How does a small protein grip a surface where greasy side chains sit among charged ones? This site on the esterase C31F10.02 combines helices bearing both kinds with a loop near the chain's end, so a binder must cover hydrophobic patches without stranding polar groups. Every structure here is computed rather than measured, as is every verdict on whether binding rises, falls or holds.

The target: MTRGAEFLKLIAEYISKTKKFDRNLKMLNYLSLENGQAKVKFTVTEDHINTEGHLHPGLTTTLIDVLSSHALLVHGDGFSGVSTNIHVSLSQRASVGDLILIEAKVSKLLEPLAFVEVELLRKNGMVEEVVARGQHTLFVRPGVHYSRS

The starting design, a 73-residue minibinder: MEKRPFIFTDGDGNIINVVAYYEDNDDPDEYIIFVINYGGETKTFRVPKSVFEDTDDSYVRTIKVLIFHLFLR

Backbone model:
Amino acid sequence: MTRGAEFLKLIAEYISKTKKFDRNLKMLNYLSLENGQAKVKFTVTEDHINTEGHLHPGLTTTLIDVLSSHALLVHGDGFSGVSTNIHVSLSQRASVGDLILIEAKVSKLLEPLAFVEVELLRKNGMVEEVVARGQHTLFVRPGVHYSRS
Amino acid sequence: MEKRPFIFTDGDGNIINVVAYYEDNDDPDEYIIFVINYGGETKTFRVPKSVFEDTDDSYVRTIKVLIFHLFLR
């Protein structure tokens, strides 16, 4: 099992077991988690739509927030951070049955600031259309360090 | 049931104590238990063997993921 695949399975296990807000992300299938990038997919269901039948923009914002944190976790030696700004641009609607591909990428890290870019694509065969983009600024510090005994 | 200790530190130098051990029961789906003490709080998480490799690198990666999600976000 590759290091990236182990991270993906561990995150999925945490999400499946947690009673906190992140339990609402159980629909995510992680495709890769490495080199400051998180790539996931999910299919839109009735649990994900607003009253007009479209992907809820609150869920989109949540995905941008959470996946940015995962991208930082795998950037360099790992970073944790606190959000200072989340910008969301909504380009197109998505509906039940749509396959959503999401990529979060650390675009720049200038301590104590990190900049993460997130893109949500709706995929229909070979056609990909941008549903939303996020630009996320975080105050970061190095993650935890293992101390050899 | 042998308990294996690990010590981590955060960016401020605070100590994080971790103990890992396999669950001792007749369950065919064996679990490894992580007990993490950080900032005066103790949290426990069970990880099935199917998502965990018993290597030093896997312990460190797993513990980093658990500290992140349970305490740091």

Each step alters the incumbent, the best design so far.

What does F8M+D56E do? Binder Phe8, in the first strand, lies against the target's Val144, His145 and Tyr146, while Asp56, in the binder's helix, has no steady partner.

Result: The variant underperforms in silico, and the start remains the incumbent. No reliable pose emerges, so contacts cannot explain the loss.

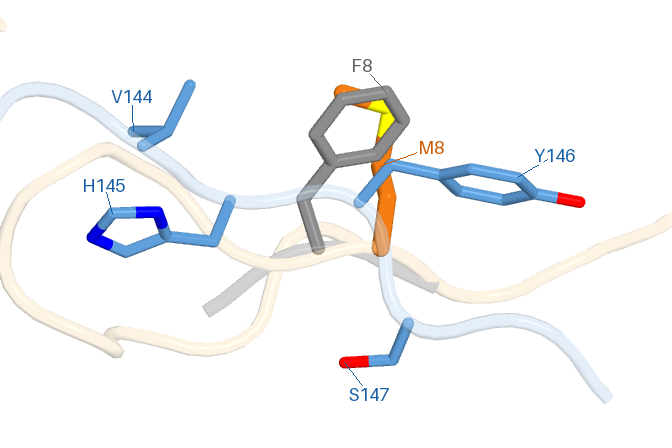
F8M laid onto the incumbent's pose, with the old side chain gray, the new one orange and target residues Val144 to Ser147 blue. Only one of the repeated predictions is pictured each time, with dashes for its possible hydrogen bonds; a bond that most other predictions lack is treated as absent in the text.

How about F8V+L72N? Binder Phe8 rests on that target loop, and the binder's helical Leu72 grazes target Ser80 and Val144.

Result: The pair is predicted to bind worse and cannot be placed with confidence. Both changes remove hydrophobic surface, which may be the cost.

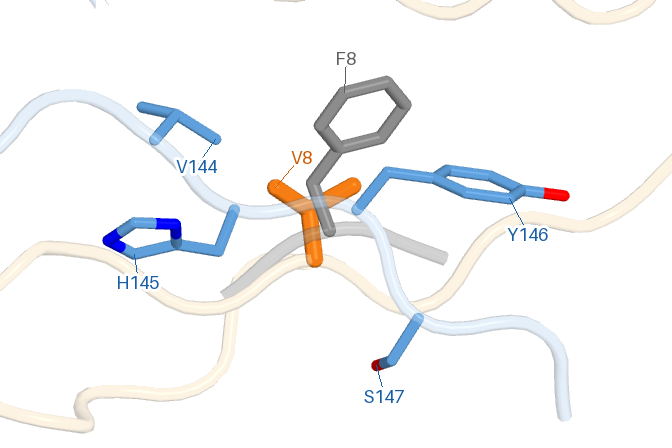
F8V beside target Val144, His145, Tyr146 and Ser147.

What follows from F6V+F45Y? Binder Phe6, in the first strand, meets target Tyr146. Binder Phe45, in the fourth, covers Glu13, Tyr14 and Lys17 on a target helix.

Result: The modelled interface deteriorates, leaving no dependable pose. Valine's shorter reach or tyrosine's added hydroxyl could be responsible.

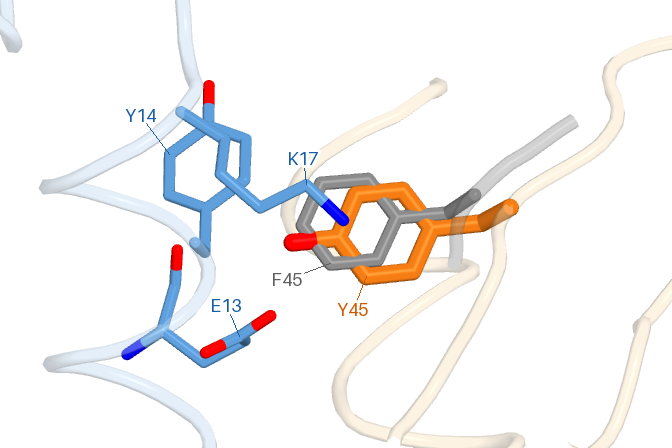
F45Y with target Glu13, Tyr14 and Lys17.

Where does I7H+F68V lead? Binder Ile7 touches target Ser147 and pairs with it backbone to backbone. From the binder's helix, Phe68 reaches target Ser69, Leu73 and Ser80.

Result: This design is inferior by the score, and its placement is uncertain. Valine is short and a poor helix former, though the histidine may also contribute.

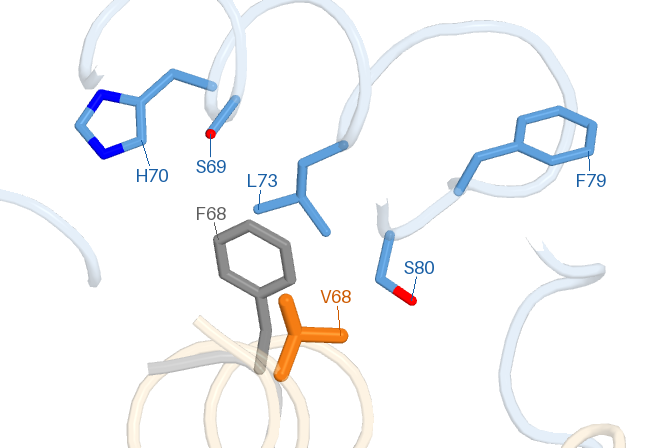
F68V near target Ser69, Leu73 and Ser80.

What happens with K64Q+H69L, both in the binder's helix? Lys64 only brushes target Asp77 and Val144, while His69 sits against target Ile11 and Tyr14 and hydrogen-bonds to target His70.

Result: Predicted binding is about the same, so neither change is kept. Leu69 retains the packing without the hydrogen bond, and Gln64 touches target Val144 and bonds to its backbone. The gain and loss may cancel.

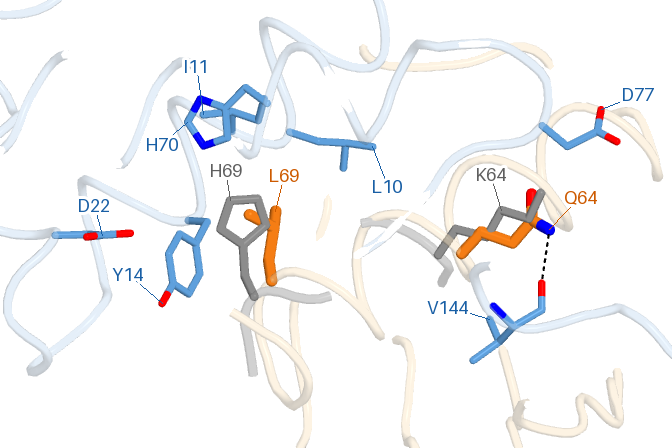
K64Q+H69L among target Ile11, Tyr14, His70, Asp77 and Val144.

How does F8L+F68L fare? It replaces two binder rings, Phe8 on the target loop and Phe68 against target Ser69, Leu73 and Ser80.

Result: The double leucine underperforms in silico, with no trustworthy pose. Leucine is still hydrophobic, so shape may matter at one or both sites.

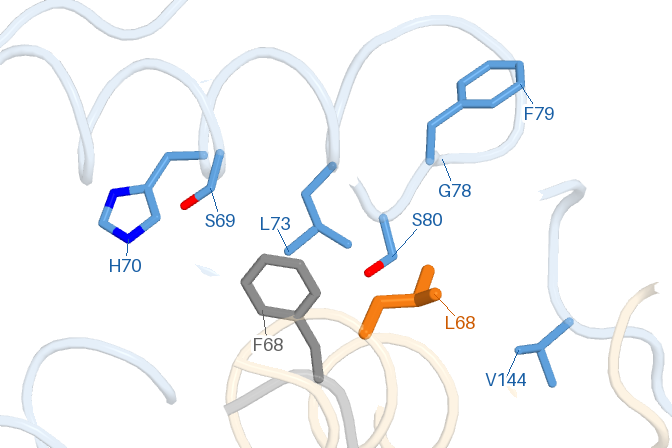
F68L with target Ser69, Leu73, Ser80 and Val144.

And F8H+H69K? Binder Phe8 contacts target Val144 through Tyr146, and binder His69 contacts target Ile11, Tyr14 and His70.

Result: Binding is predicted to be worse, and the geometry is unresolved. A more polar ring and a charged amine may be poor company for these partly hydrophobic patches.

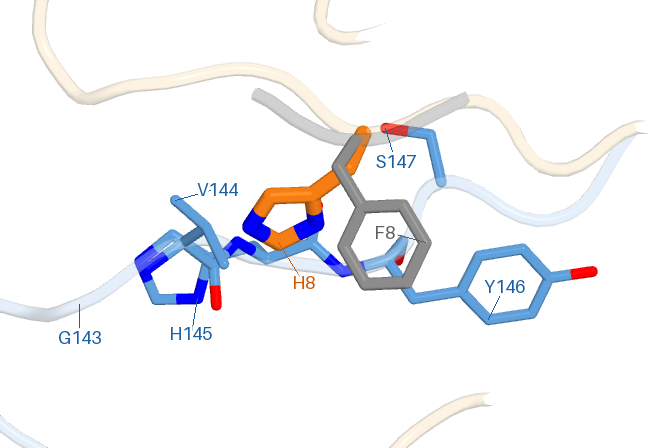
F8H overlaid on the incumbent's pose, beside target Gly143 to Ser147.

What comes of Y31E+R46P? Tyr31, in the binder's third strand, skims target Lys17. Arg46, in its fourth, makes only glancing contact with target Glu13 and Lys17.

Result: The variant outperforms the start in silico and becomes the incumbent. Glu31 forms a salt bridge with target Lys17, despite lying near the like-charged target Glu13. Pro46 rests against the same lysine and hydrogen-bonds to it through the binder's backbone. Less positive charge around that lysine plausibly helps, but the two changes cannot be credited separately.

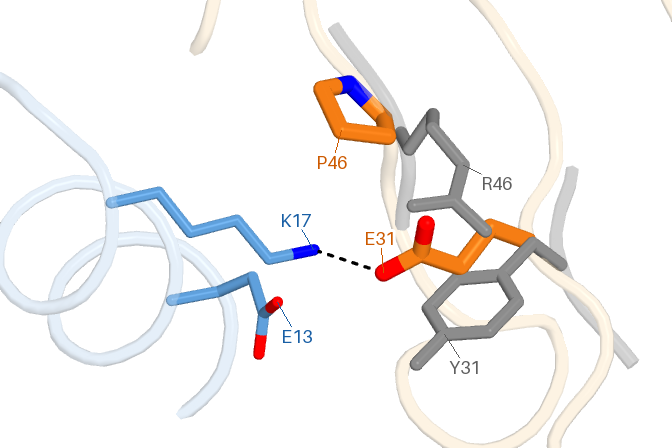
Y31E+R46P alongside target Glu13 and Lys17.

What is the effect of F45L+R61K? Binder Phe45 spans target Glu13, Tyr14 and Lys17. The binder's helical Arg61 leans on target Arg3 and forms a salt bridge with target Glu6.

Result: The modelled interface deteriorates sharply, and no convincing pose remains. Hydrophobicity and charge are conserved, which suggests that the shape of the ring or of the guanidinium group matters.

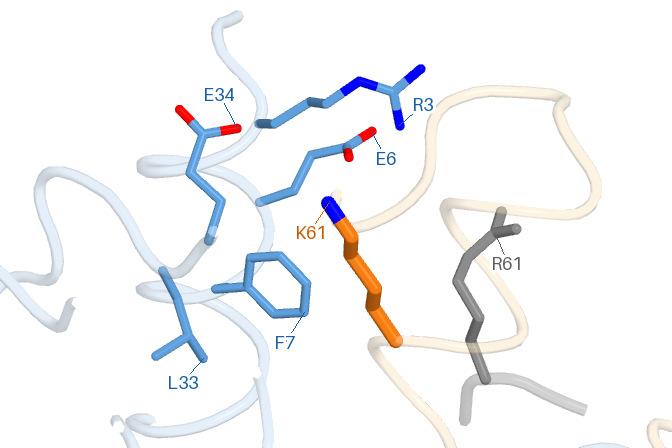
R61K near target Arg3, Glu6 and Phe7.

How does the design respond to V47Q+I67W? Val47, in the binder's fourth strand, lightly touches target Leu10 and Lys17, and Ile67, in its helix, meets target Val144.

Result: It is predicted to bind far worse, with no clear placement. Glutamine may be too polar for its spot, or tryptophan too bulky.

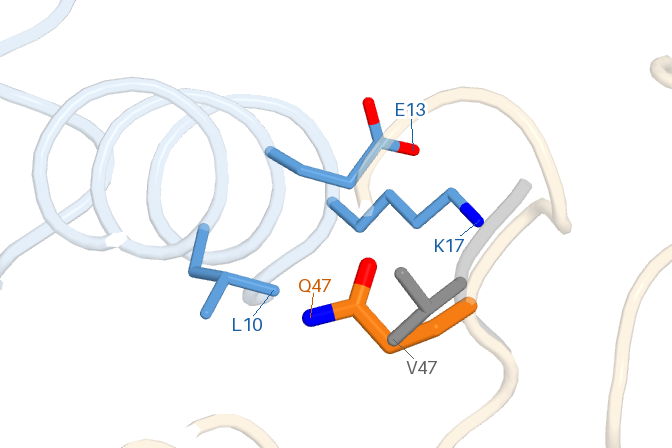
V47Q with target Leu10, Glu13 and Lys17.

What about I7T+F68Y? Binder Ile7 pairs with the backbone of target Ser147, while binder Phe68 lies against target Ser69, Leu73 and Ser80.

Result: The variant is roughly level by the score, and the incumbent stays. Thr7 preserves the backbone pairing, which needs no particular side chain. Tyr68 keeps the contacts with target Leu73 and Ser80 and hydrogen-bonds to target Ser69, perhaps only repaying the cost of taking its hydroxyl out of water.

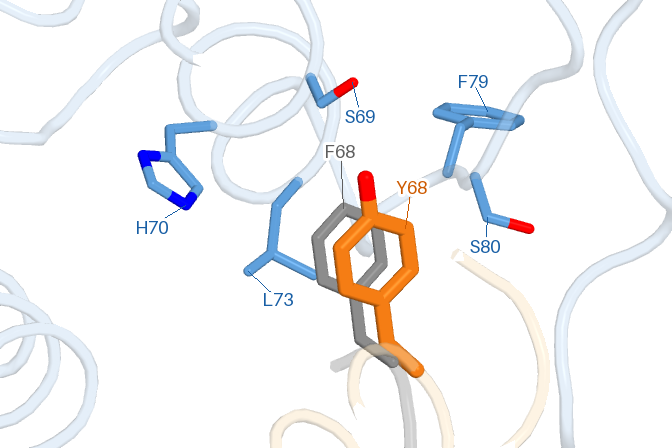
F68Y beside target Ser69, Leu73 and Ser80.

What does F6M+Y38N bring? Binder Phe6 touches target Tyr146, whereas Tyr38, in the binder's third strand, has no consistent target contact.

Result: This pair is far inferior by the score and lacks a credible pose. It may lose ring-to-ring packing, or asparagine may unsettle the binder's own sheet.

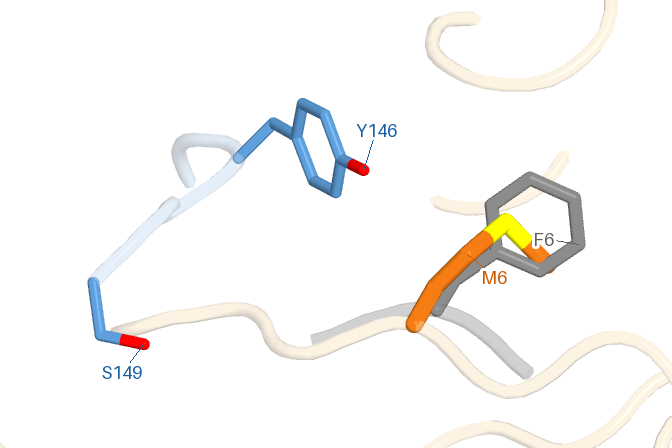
F6M with target Tyr146 and Ser149.

How does F45R+R73Q play out? Binder Phe45 covers target Glu13, Tyr14 and Lys17. The binder's terminal Arg73 forms salt bridges with target Asp22 and Asp65 and touches target Val66.

Result: It underperforms badly in silico, and its new contacts are unknown. Placing a positive charge beside target Lys17 and removing one from an acidic patch are both plausible causes.

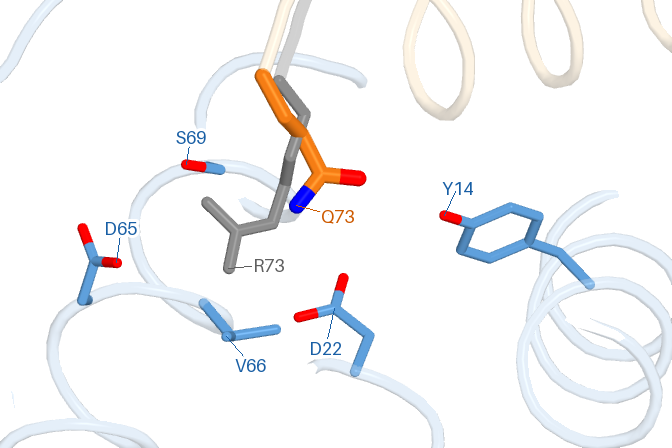
R73Q laid onto the incumbent's pose, near target Asp22, Asp65 and Val66.

Where does F6M+E53D land? Binder Phe6 sits on target Tyr146, and Glu53, in a binder loop, hydrogen-bonds to the backbone of target Met1.

Result: Predicted binding is far worse, again without a settled pose. Two large losses now share F6M, casting suspicion on it, although the shorter aspartate might also miss its partner.

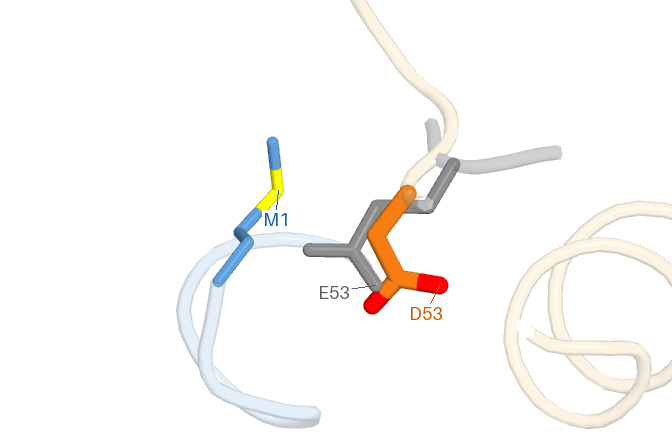
E53D superimposed on the incumbent's pose, with target Met1.

What does D56E do alone? Binder Asp56 has no lasting contact with the target.

Result: Predicted binding is essentially unchanged, and the change is dropped. Glu56 touches and hydrogen-bonds to target Tyr146 and forms a salt bridge with target Arg148. These additions do not explain the tie, though water may compete well for such partners.

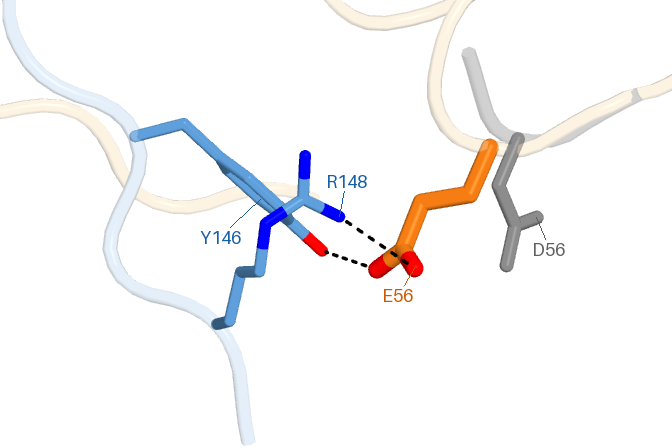
D56E beside target Tyr146 and Arg148.

What happens under P48T+H69V? Pro48, in the binder's fourth strand, rests on target Glu13. Binder His69 touches target Ile11 and Tyr14 and bonds to target His70.

Result: The modelled interface improves, and both changes carry forward. Thr48 hydrogen-bonds to target Glu13 and Lys17, and its backbone also bonds to that glutamate. Val69 keeps only the contact with target Tyr14. Threonine offers a hydroxyl and a backbone NH that proline lacks, a likely benefit that this step alone cannot isolate.

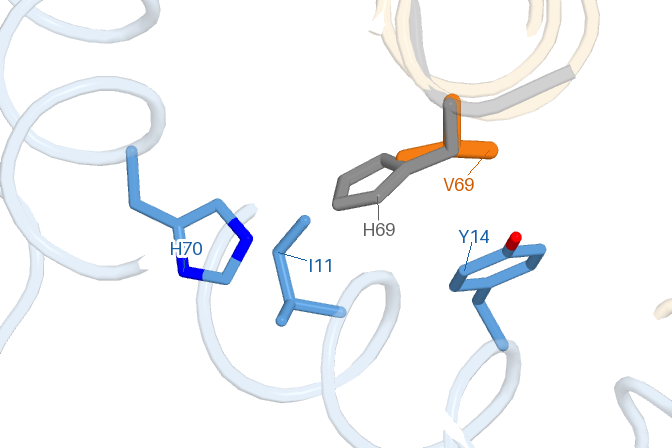
H69V with target Ile11, Tyr14 and His70.

What does the reversal V69H do? Binder Val69 currently touches just target Tyr14.

Result: The histidine version is superior by the score and becomes the incumbent. His69 regains its hydrogen bond to target His70, which probably explains the gain. This design differs from the Y31E+R46P incumbent only by P48T, so the threonine earns credit of its own.

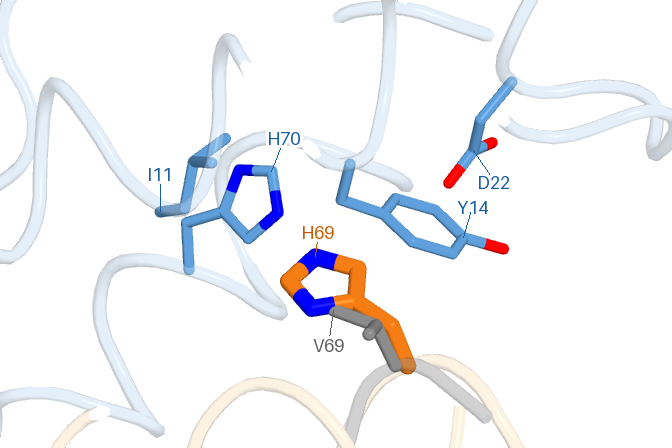
V69H among target Ile11, Tyr14, Asp22 and His70.

How does F8M+F68L compare? Binder Phe8 still lies along target Val144, His145 and Tyr146, and binder Phe68 against target Ser69, Leu73 and Ser80.

Result: The pair is predicted to bind better and is adopted. Met8 keeps the same loop partners, while Leu68 touches only target Leu73. Elsewhere, binder Thr9, Phe52 and Val65 gain packing against target His145, Leu10 and Ile11 respectively, though binder Ile7 loses its backbone bond to target Ser147. Slimmer side chains may let the binder settle differently. Each change appeared earlier in a losing pair, so the partner change or the intervening ones seem to matter.

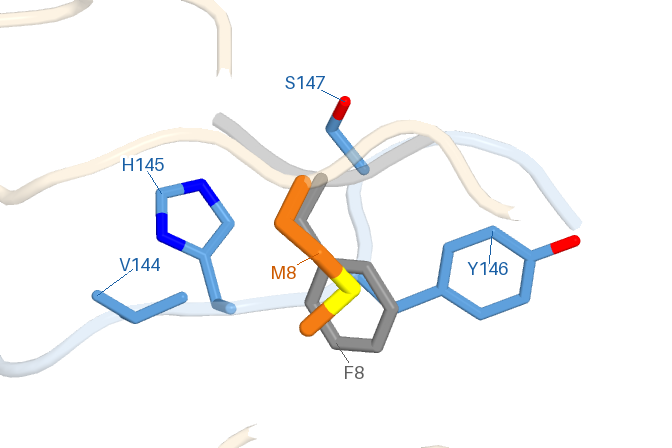
F8M alongside target Val144, His145, Tyr146 and Ser147.

What does the charge swap E53R do? Binder Glu53 now hydrogen-bonds through its backbone to target Glu6.

Result: The variant is far inferior by the score and is discarded. Arg53 keeps that bond and adds a salt bridge to target Glu6, while binder Arg73 gains one with target Asp65. However, binder Phe45 loses contact with target Thr18, and binder Phe52 with target Leu10. The lost packing may outweigh the charge pairs, though it hardly explains so large a drop.

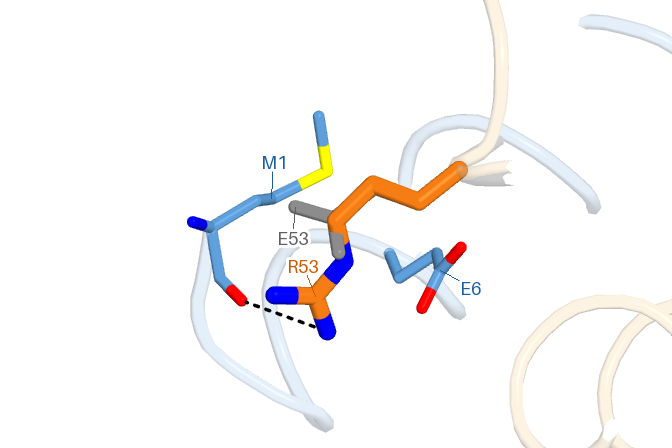
E53R near target Met1 and Glu6.

The best design overall carries F8M+Y31E+R46P+P48T+F68L. It is predicted to bind far better than the start, with a confidently modelled interface.

Its sequence: MEKRPFIMTDGDGNIINVVAYYEDNDDPDEEIIFVINYGGETKTFPVTKSVFEDTDDSYVRTIKVLILHLFLR

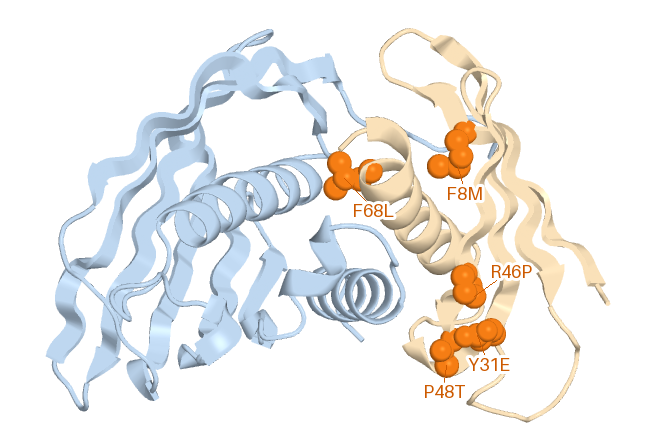
The final complex, with the target pale blue, the binder pale orange and side chains that differ from the start as orange spheres.

Along the target's loop, the predictions favor hydrophobic binder side chains: Phe6, Met8, Ile16, Val60 and Ile67, supported by backbone pairing from Thr9. Around target Glu13 and Lys17, they favor the binder's aromatic Phe45 with polar support, namely a hydrogen-bonding threonine at 48 and the combination of acidic Glu31 with Pro46. In the binder's helix, histidine at 69 is preferred to valine, and leucine suits 68 when paired with Met8. Binder Arg61 and Arg73 supply positive partners for target Glu6 and Asp22.

The predictions disfavor arginine at binder position 53 and, on the less certain evidence of paired changes, replacing Phe6, Phe45, Arg61 or Arg73, putting valine or histidine at 8, or combining a polar 47 with a bulky 67. They favor preserving the packing on both the target's loop and its helices over simply adding salt bridges.